The surface we will be looking at is made mostly of beta strands, with a few loops beside them, and it mixes hydrophobic side chains with small polar ones. It belongs to a catechol 2,3-dioxygenase-like lactoylglutathione lyase family enzyme from Sunxiuqinia elliptica.

Here is the target sequence, which may be one domain of the enzyme: MPKSFVTIRVRSIVESLNFYCGFLGFKLKNKLSPSRKTELALIENSNSFMIQLVCRHDQSQVDNQQSAIILSFKTDDLKQQINLLKGNGYPFSQFNLPGGKKGIHFEDPNGVSIAYLN

The starting design was this minibinder of 91 residues: PDVRAVPADAEGRRATVVLRDEDGRELVLVTKRAPRPPLEWKVYLTPSGERDYVDITVLAVIRRADGREEAREATVRYSLETGEVERLSER

Backbone model:
């Protein structure tokens, strides 16, 4: 059975691969162009969570900022993630959740809310 | 399965997260009420591919009378393997 994954519309596959794979350390699993209008990429993080990136060339707008949904990833080393974002001047915010959890929030190039939680 | 958040009601004090499966059936996974209209609602999806579950946190950011912000949350764990929902926390 295929594992569950989230699908994210992106403006550019290359831009999003640079961000997720080049910056955040995801691994590219597969790329596919089922048509001239559509590119797909499947990426995976170290905890086996998968994201399908979808770029539709016949649509001009990608608007993820109106969503209340945040993709969150557990990390054993939140300081490492903070240092990565700070070291590259990438904007983020820090927050606390009930139960003593801490996290960071930032946006991907397409406006998708990303969180890392300890 | 496809997990979606349903917007708050007309008063803005309730948010519900539902699962819509491949057959189009909907299952309510978690509902959170706030004591007053929150500044914002957030839904965190924290999946584990190795353990085949998704943790779903619905969080309300509310303003207290003294102007401070506080968070109220409900978290459930949905097993992709069994379809069971386990309540993990609520505050």
């Amino acid at each position: 059975m295929p594992k569950s994954f989230v699908t994210i519309r992106v403006r550019s596959i290359v831009e999003s691969l640079n961000f997720y794979c080049g910056f955040l350390g995801f691994k590219l699993k597969n790329k596919l162009s089922p048509s001239r209008k559509t590119e797909l990429a499947l990426i995976e993080n170290s905890n086996s969570f998968m994201i399908q990136l979808v770029c539709r060339h016949d649509q001009s707008q990608v608007d993820n900022q109106q969503s209340a949904i945040i993709l969150s990833f557990k990390t054993d080393d939140l300081k490492q993630q903070i240092n990565l974002l700070k070291g590259n001047g990438y904007p983020f915010s820090q927050f606390n959740l009930p139960g003593g959890k801490k996290g960071i929030h930032f946006e991907d190039p397409n406006g998708v809310s990303i969180a890392y939680l300890n | 399965p496809d997990v979606r958040a349903v917007p708050a009601d007309a008063e803005g004090r309730r948010a519900t997260v539902v699962l819509r499966d491949e057959d189009g059936r909907e299952l309510v996974l978690v509902t959170k009420r706030a004591p007053r209209p929150p500044l914002e609602w957030k839904v965190y999806l924290t999946p584990s591919g190795e353990r085949d579950y998704v943790d779903i946190t619905v969080l309300a950011v509310i303003r207290r009378a003294d102007g401070r912000e506080e968070a109220r949350e409900a978290t459930v764990r949905y097993s992709l393997e069994t379809g069971e929902v386990e309540r993990l926390s609520e505050r």

Every structure and binding effect I describe was computed, and none was measured. The starting design could not be placed on the target with confidence. From there, a script made each mutant by editing the best design so far, which also served as the comparison.

## Mutant 1: Y44W and R91K

With Y44W and R91K together, predicted affinity decreased. The first edit enlarged an aromatic ring in the binder's fourth strand, and the second exchanged one positive side chain for another at its C terminus. Neither design had a dependable placement, so contacts could not explain the result. The starting design was kept.

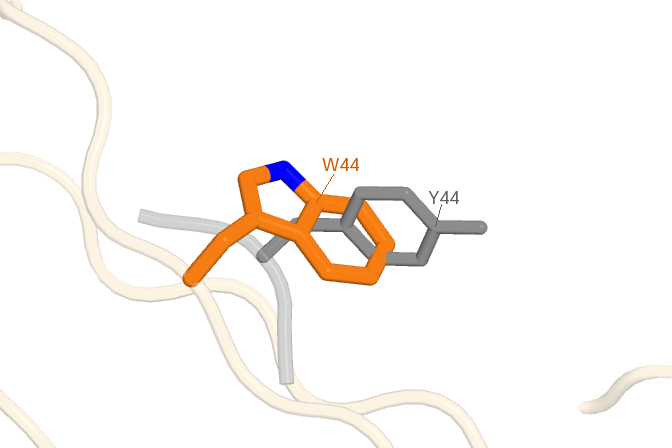
Y44W is shown with the old binder laid onto the new pose, the old side chain gray and the new one orange, and no target residue near enough to appear in blue. Only one of the repeated predictions is pictured each time, with dashes for its possible hydrogen bonds; the text follows the consensus of the predictions, so the two can differ.

## Mutant 2: L80Q

L80Q, in a binder loop, brought a large increase in predicted affinity. The binder now took up a definite position. Its Gln80 lay against target Lys3, shared a backbone hydrogen bond with target Ser4, and hydrogen-bonded to the backbone of target Ser48.

Glutamine has an amide that leucine lacks, which may have suited these polar surroundings. With no reliable earlier structure, though, I cannot say that the amide itself produced the gain. This mutant became the best design so far.

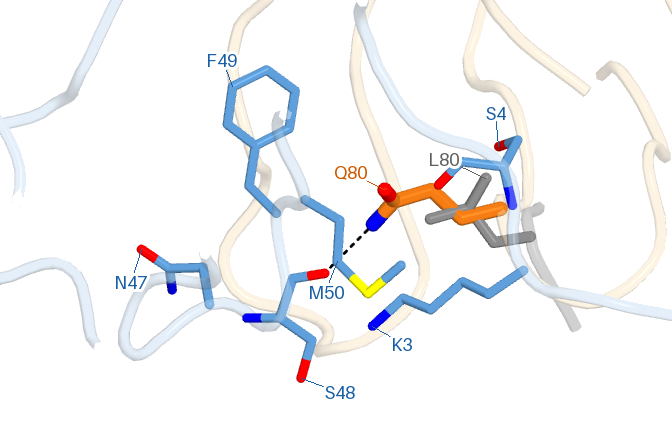
L80Q appears among target Lys3, Ser4, Asn47, Ser48, Phe49 and Met50, with the old binder laid onto the new pose.

## Mutant 3: L19Y

With L19Y, in the binder's second strand, predicted affinity decreased sharply. Leu19 had only grazed target Ser4, yet with tyrosine there the binder's placement became uncertain. Perhaps the larger ring disturbed the binder's own packing, since so light a contact explains little. Leucine stayed.

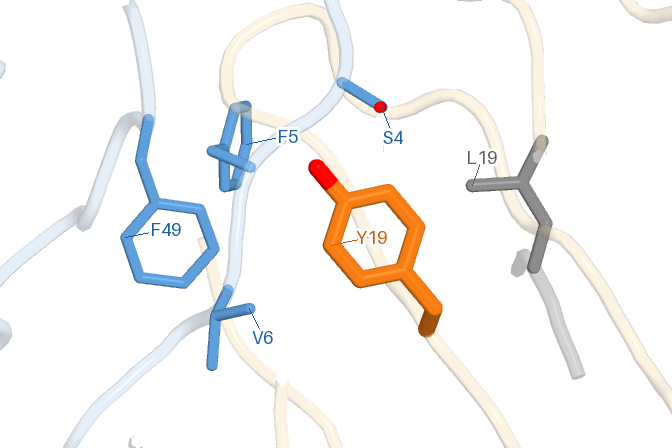
L19Y is overlaid on the earlier pose, beside target Ser4, Phe5, Val6 and Phe49.

## Mutant 4: L19Q and E81Y

Pairing L19Q with the loop edit E81Y decreased predicted affinity greatly. Binder Leu19 had brushed target Ser4, and binder Glu81 had rested against target Lys3. Afterward, no reliable complex emerged. One edit made a hydrophobic strand position polar, while the other removed a negative charge beside a lysine. Either could have mattered, and neither was kept.

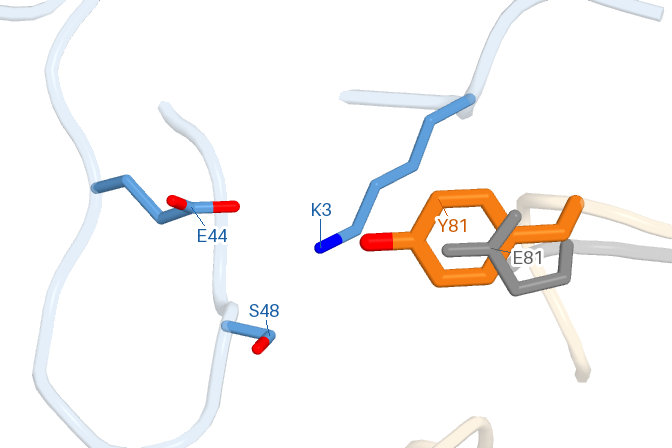
E81Y is overlaid on the earlier pose, near target Lys3, Glu44 and Ser48.

## Mutant 5: E50F

The loop edit E50F caused a large decrease in predicted affinity. Binder Glu50 had made no lasting contact with the target, so the contacts do not explain why the mutant lost its settled position. Trading a charge for a hydrophobic ring may have changed how the loop behaved. The best design so far still carried only L80Q.

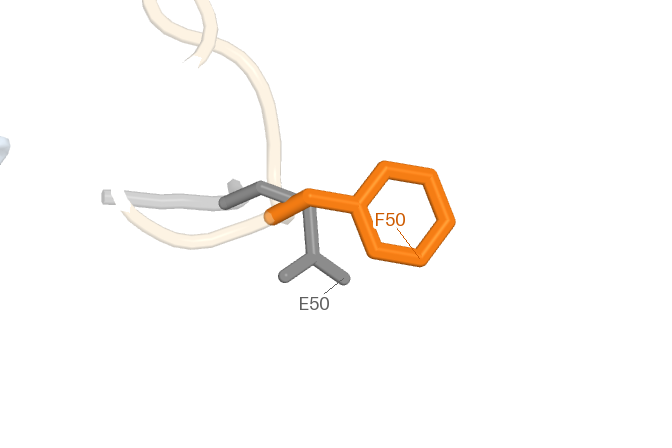
E50F is overlaid on the earlier pose, with no target residue close enough to draw.

## Mutant 6: P1S and E81R

When P1S and E81R were made together, predicted affinity increased. Binder Pro1 had lain against target Pro2 and Ser4 and shared a backbone hydrogen bond with target Phe5, whereas Ser1 only skimmed target Lys3 and Ser4. Binder Arg81 held no steady contact where glutamate had met target Lys3. Elsewhere, binder Arg91 gained a contact with target Pro98, binder Tyr78 lost its hydrogen bond to target Ser4, and binder Gln80 left target Lys3.

Notice that the design improved while giving up contacts. A looser hold on the target's N terminus may have let the rest sit better, but neither edit can be credited alone. Both were carried forward with L80Q.

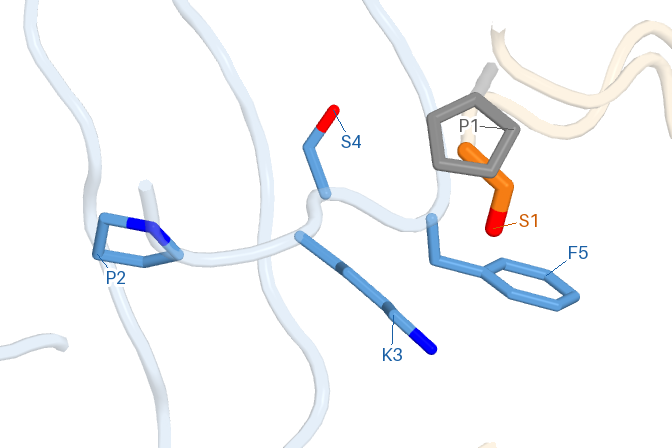
P1S is shown beside target Pro2, Lys3, Ser4 and Phe5.

## Mutant 7: R51K

R51K left predicted affinity about the same. In this binder loop, Arg51 had had no steady partner on the target, while Lys51 settled against target Asn47 and Ser48. The charge was preserved, and touching these polar residues apparently added little. The edit was not adopted.

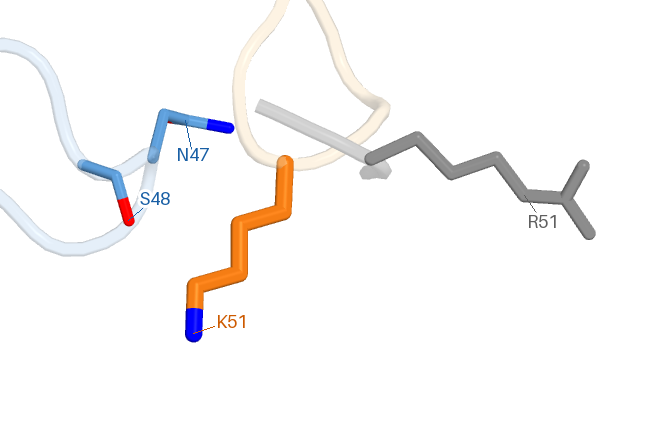
R51K is shown next to target Asn47 and Ser48.

## Mutant 8: D2Y and R4V

Two edits in the binder's first strand, D2Y and R4V, decreased predicted affinity steeply. Binder Asp2 had hydrogen-bonded to target Thr7, while binder Arg4 had had no persistent contact. The mutant could not be placed reliably and was dropped. Losing the aspartate's bond was a plausible cause, but this pair could not separate it from losing the arginine.

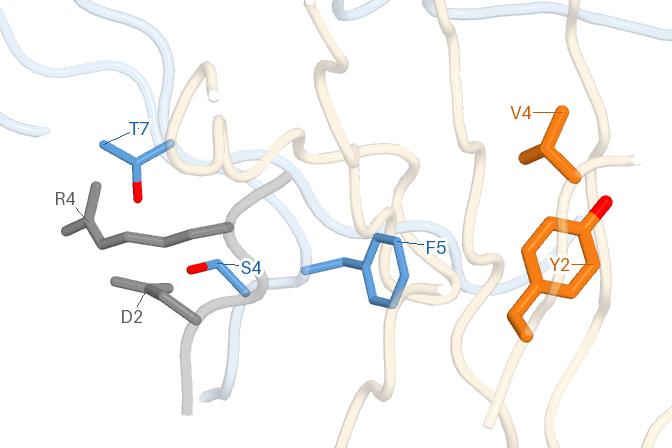
D2Y and R4V are overlaid on the earlier pose, with target Ser4, Phe5 and Thr7.

## Mutant 9: L45E and E73D

L45E and E73D led to a large decrease in predicted affinity. Leu45, in the binder's fourth strand, had nestled against target Phe5 and Ile69 while its backbone hydrogen-bonded to target Ile70 and Ser72. Glu73, in the binder's sixth strand, had only just reached target Pro98.

The mutant had no convincing placement and was set aside. I suspect the cost of putting a carboxylate against a hydrophobic patch, although shortening residue 73 may have contributed.

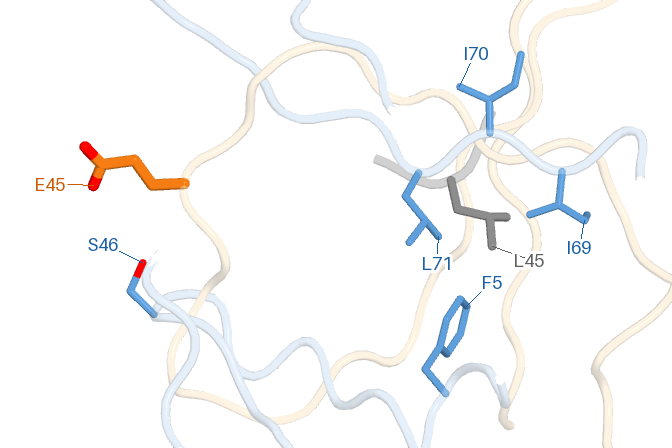
L45E is overlaid on the earlier pose, among target Phe5, Ser46, Ile69, Ile70 and Leu71.

## Mutant 10: L45F and V54A

L45F combined with V54A decreased predicted affinity by a wide margin. Binder Val54, in the fifth strand, had touched target Phe5 and Phe49, sharing Phe5 with binder Leu45. With one side chain enlarged and the other trimmed, the complex was no longer well defined. The rigid ring may have crowded the patch, or the alanine may have left a gap. Both edits were discarded.

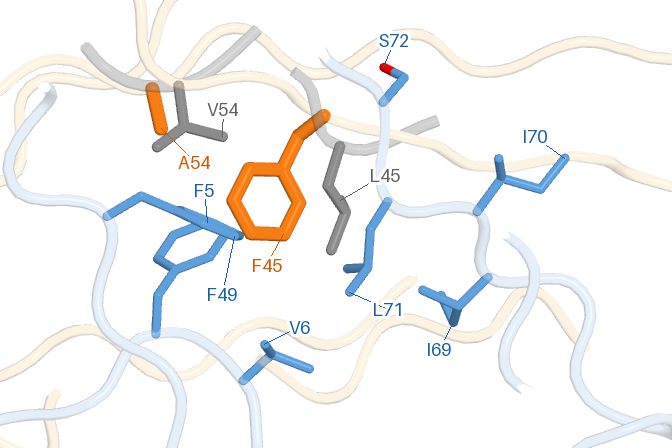
L45F and V54A are overlaid on the earlier pose, with target residues including Phe5, Phe49 and Ile69.

## Mutant 11: L45M and L59I

For L45M with L59I, predicted affinity decreased greatly. Binder Met45 kept the backbone bonds to target Ile70 and Ser72 and the contact with Ile69, but no longer reached Phe5. Position 59, in the binder's fifth strand, had no steady target contact before or after.

The binder also shifted. Its Val3 lost a backbone bond to target Phe5, its Lys42 left target Ile70, and its Arg91 left target Pro98. Leucine's branched shape may fit position 45 better than methionine's, though an effect of L59I within the binder remained possible. Both leucines stayed.

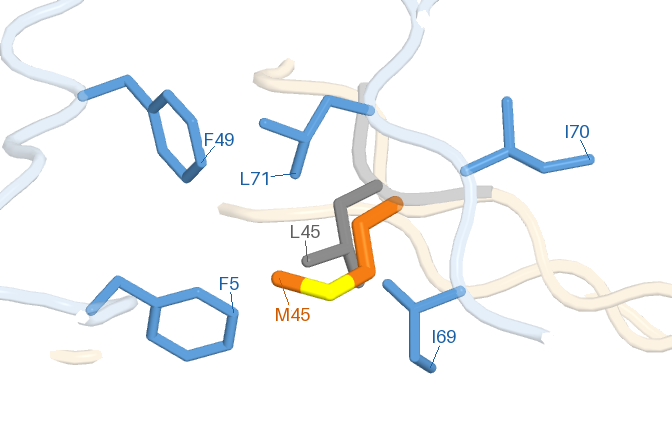
L45M is shown with target Phe5, Phe49, Ile69, Ile70 and Leu71.

## Mutant 12: V43I and Y78A

Making V43I and Y78A sharply decreased predicted affinity. Val43, in the binder's fourth strand, had paired its backbone with target Ala68 and Ile70 and fitted against Ala68 and Ile69. Tyr78, in the binder's sixth strand, had leaned on target Phe5. No trustworthy arrangement remained. Extra bulk beside the paired strands or removal of the aromatic ring could each have been responsible, and the pair was rejected.

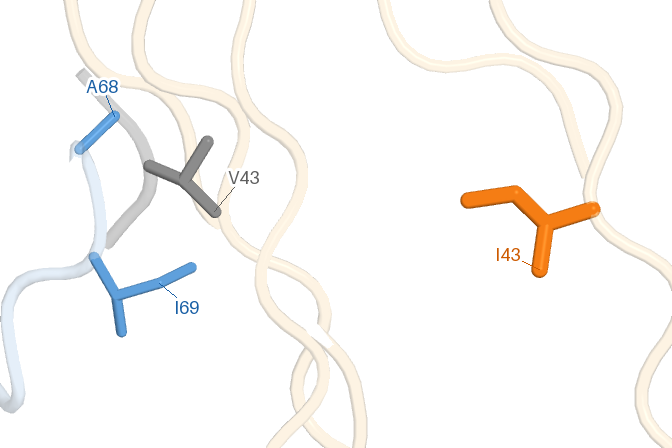
V43I is overlaid on the earlier pose, beside target Ala68 and Ile69.

## Mutant 13: D2Y

On its own, D2Y produced a large decrease in predicted affinity. The hydrogen bond from binder Asp2 to target Thr7 disappeared, and tyrosine found no lasting contact in its place. The binder moved, and its Gln80 lost the bond to the backbone of target Ser48. So D2Y was harmful even without R4V, probably because a short hydrogen-bond acceptor suited the threonine better than a bulky ring. Aspartate was retained.

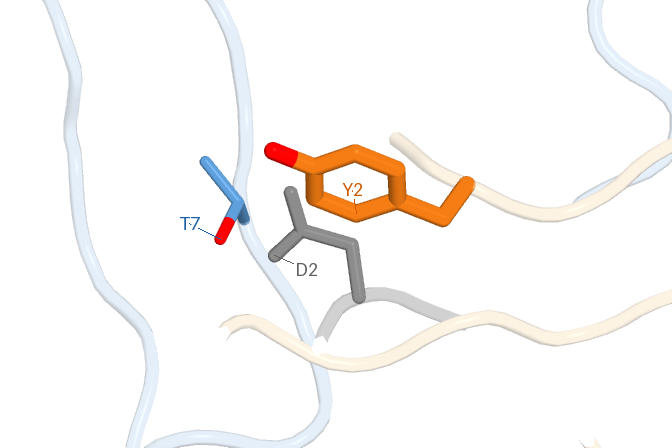
D2Y is shown near target Thr7, with the old binder laid onto the new pose.

## Mutant 14: Y78F

Y78F removed a single hydroxyl, and predicted affinity decreased steeply. The binder's ring now met target Ser4 instead of Phe5. Binder Gln80 lost its bond to target Ser48, while binder Arg81 picked up a contact with target Met1. Tyr78 had no hydrogen bond to the target in the best design so far, so its hydroxyl may have helped indirectly, by positioning the ring. Tyrosine stayed.

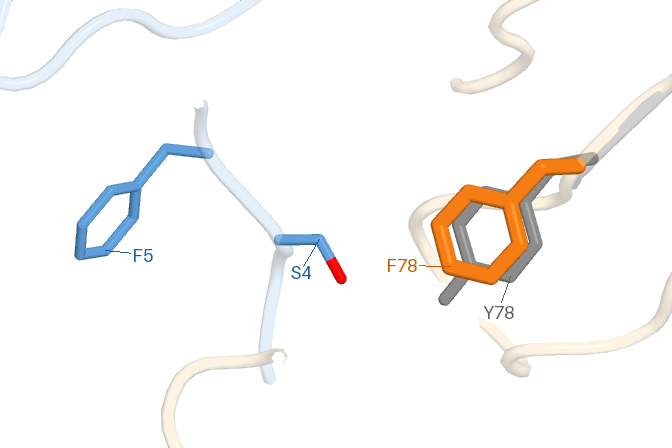
Y78F is shown beside target Ser4 and Phe5.

## Mutant 15: Q80L and R91S

After Q80L and R91S, predicted affinity was essentially unchanged. Binder Leu80 touched target Phe5, as glutamine had, but lacked the bond to target Ser48. Binder Ser91 gave up the arginine's contact with target Pro98. Meanwhile, binder Ser1 gained a hydrogen bond to the backbone of target Ser4, and binder Leu19 came against target Phe5.

Those gains may have offset the losses. This result also qualifies the lesson of L80Q: glutamine helped the starting design greatly, yet was dispensable in this changed setting. The best design so far kept Gln80 and Arg91.

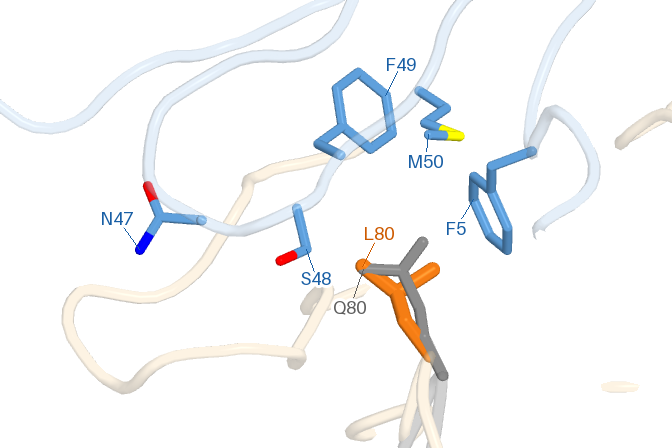
Q80L is shown among target Phe5, Asn47, Ser48, Phe49 and Met50.

## Mutant 16: R87F

R87F, in the binder's seventh strand, greatly decreased predicted affinity. Arg87 had not engaged the target steadily, yet the phenylalanine mutant had no clear placement. The contacts offered no explanation. As with E50F, a charged residue had become an aromatic one, and the edit was not kept.

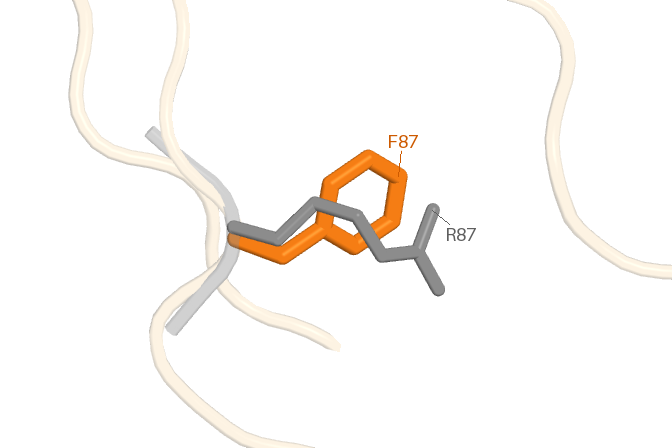
R87F is overlaid on the earlier pose, with no target residue within drawing distance.

## Mutant 17: V3S

With V3S in the binder's first strand, there was a large decrease in predicted affinity. Val3 had held target Phe5 through both packing and a backbone hydrogen bond, whereas Ser3 merely brushed target Thr7. Valine is hydrophobic and favors strands, so serine probably weakened both the packing and the geometry behind that bond. Valine remained.

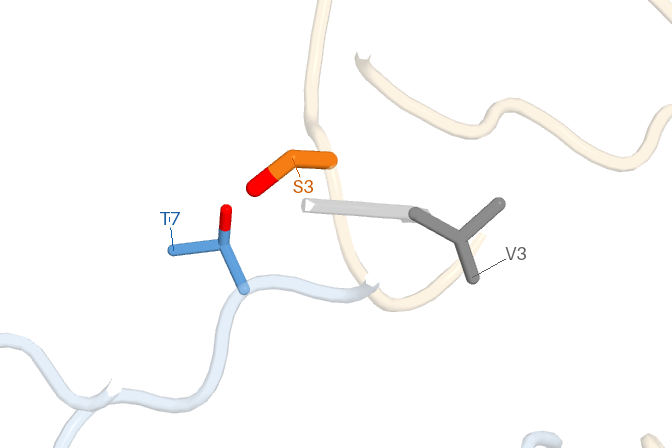
V3S is shown near target Thr7, with the old binder laid onto the new pose.

## Mutant 18: Y44H

Once Y44H was introduced, predicted affinity decreased markedly. Tyr44, in the binder's fourth strand, had lain against target Ile70, and histidine left the binder without a dependable position. A smaller, more polar ring may have covered the isoleucine poorly. The larger tryptophan had not helped either, although it came with another edit and in the starting design. Tyrosine was kept.

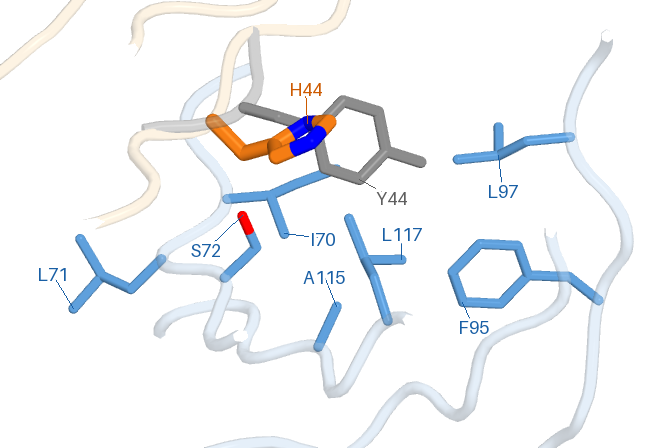
Y44H is overlaid on the earlier pose, with target residues including Ile70, Ser72, Phe95 and Leu97.

## Mutant 19: S1V and E50K

S1V and E50K together decreased predicted affinity sharply. Binder Ser1 had lightly touched target Lys3 and Ser4, and binder Glu50 had had no stable contact. Making the terminal side chain hydrophobic and reversing the loop charge left the complex uncertain. Such sparse contacts could not show which edit mattered, and neither was carried forward.

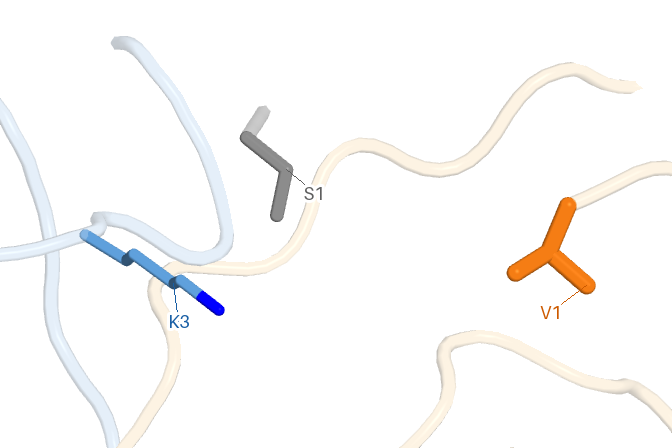
S1V is overlaid on the earlier pose, near target Lys3.

## What this target wants

The best design overall was mutant 6, carrying P1S, L80Q and E81R: SDVRAVPADAEGRRATVVLRDEDGRELVLVTKRAPRPPLEWKVYLTPSGERDYVDITVLAVIRRADGREEAREATVRYSQRTGEVERLSER

Its predicted affinity was far higher than that of the starting design, and its interface was modelled with confidence.

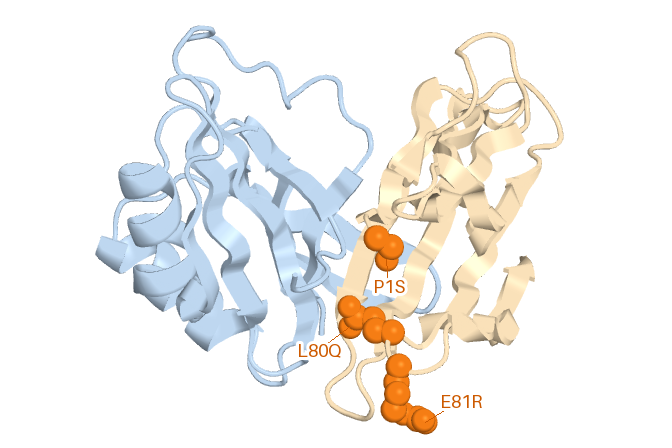
The whole final complex is shown with the target pale blue, the binder pale orange, and the side chains that differ from the start as orange spheres.

The predictions favored a binder that paired backbones with the target and supported that pairing with well-fitted hydrophobic side chains. Binder Val43 and Leu45 bonded along target Ala68, Ile70 and Ser72, with binder Lys42 and Tyr44 covering Ile70. Target Phe5 was the hub, paired with binder Val3 and surrounded by binder Leu45, Val54, Tyr78 and Gln80. Single edits supported valine at binder position 3 and tyrosine at 44 and 78. Leucine at 45 and valine at 43 and 54 also looked preferable, though that evidence came from paired edits.

Around this core, the predictions favored a short polar side chain at binder position 2, where aspartate met target Thr7. Binder Thr46 and Asp52 hydrogen-bonded to target Ser72 and Ser48, respectively, but were never varied. Glutamine at binder position 80 was favored in the starting design, and serine at 1 with arginine at 81 helped as a pair.

The predictions argued against resizing the core side chains or making them more polar, and against aromatic rings at binder positions 2, 19, 50 and 87. Even a residue with little or no target contact was not necessarily free to change.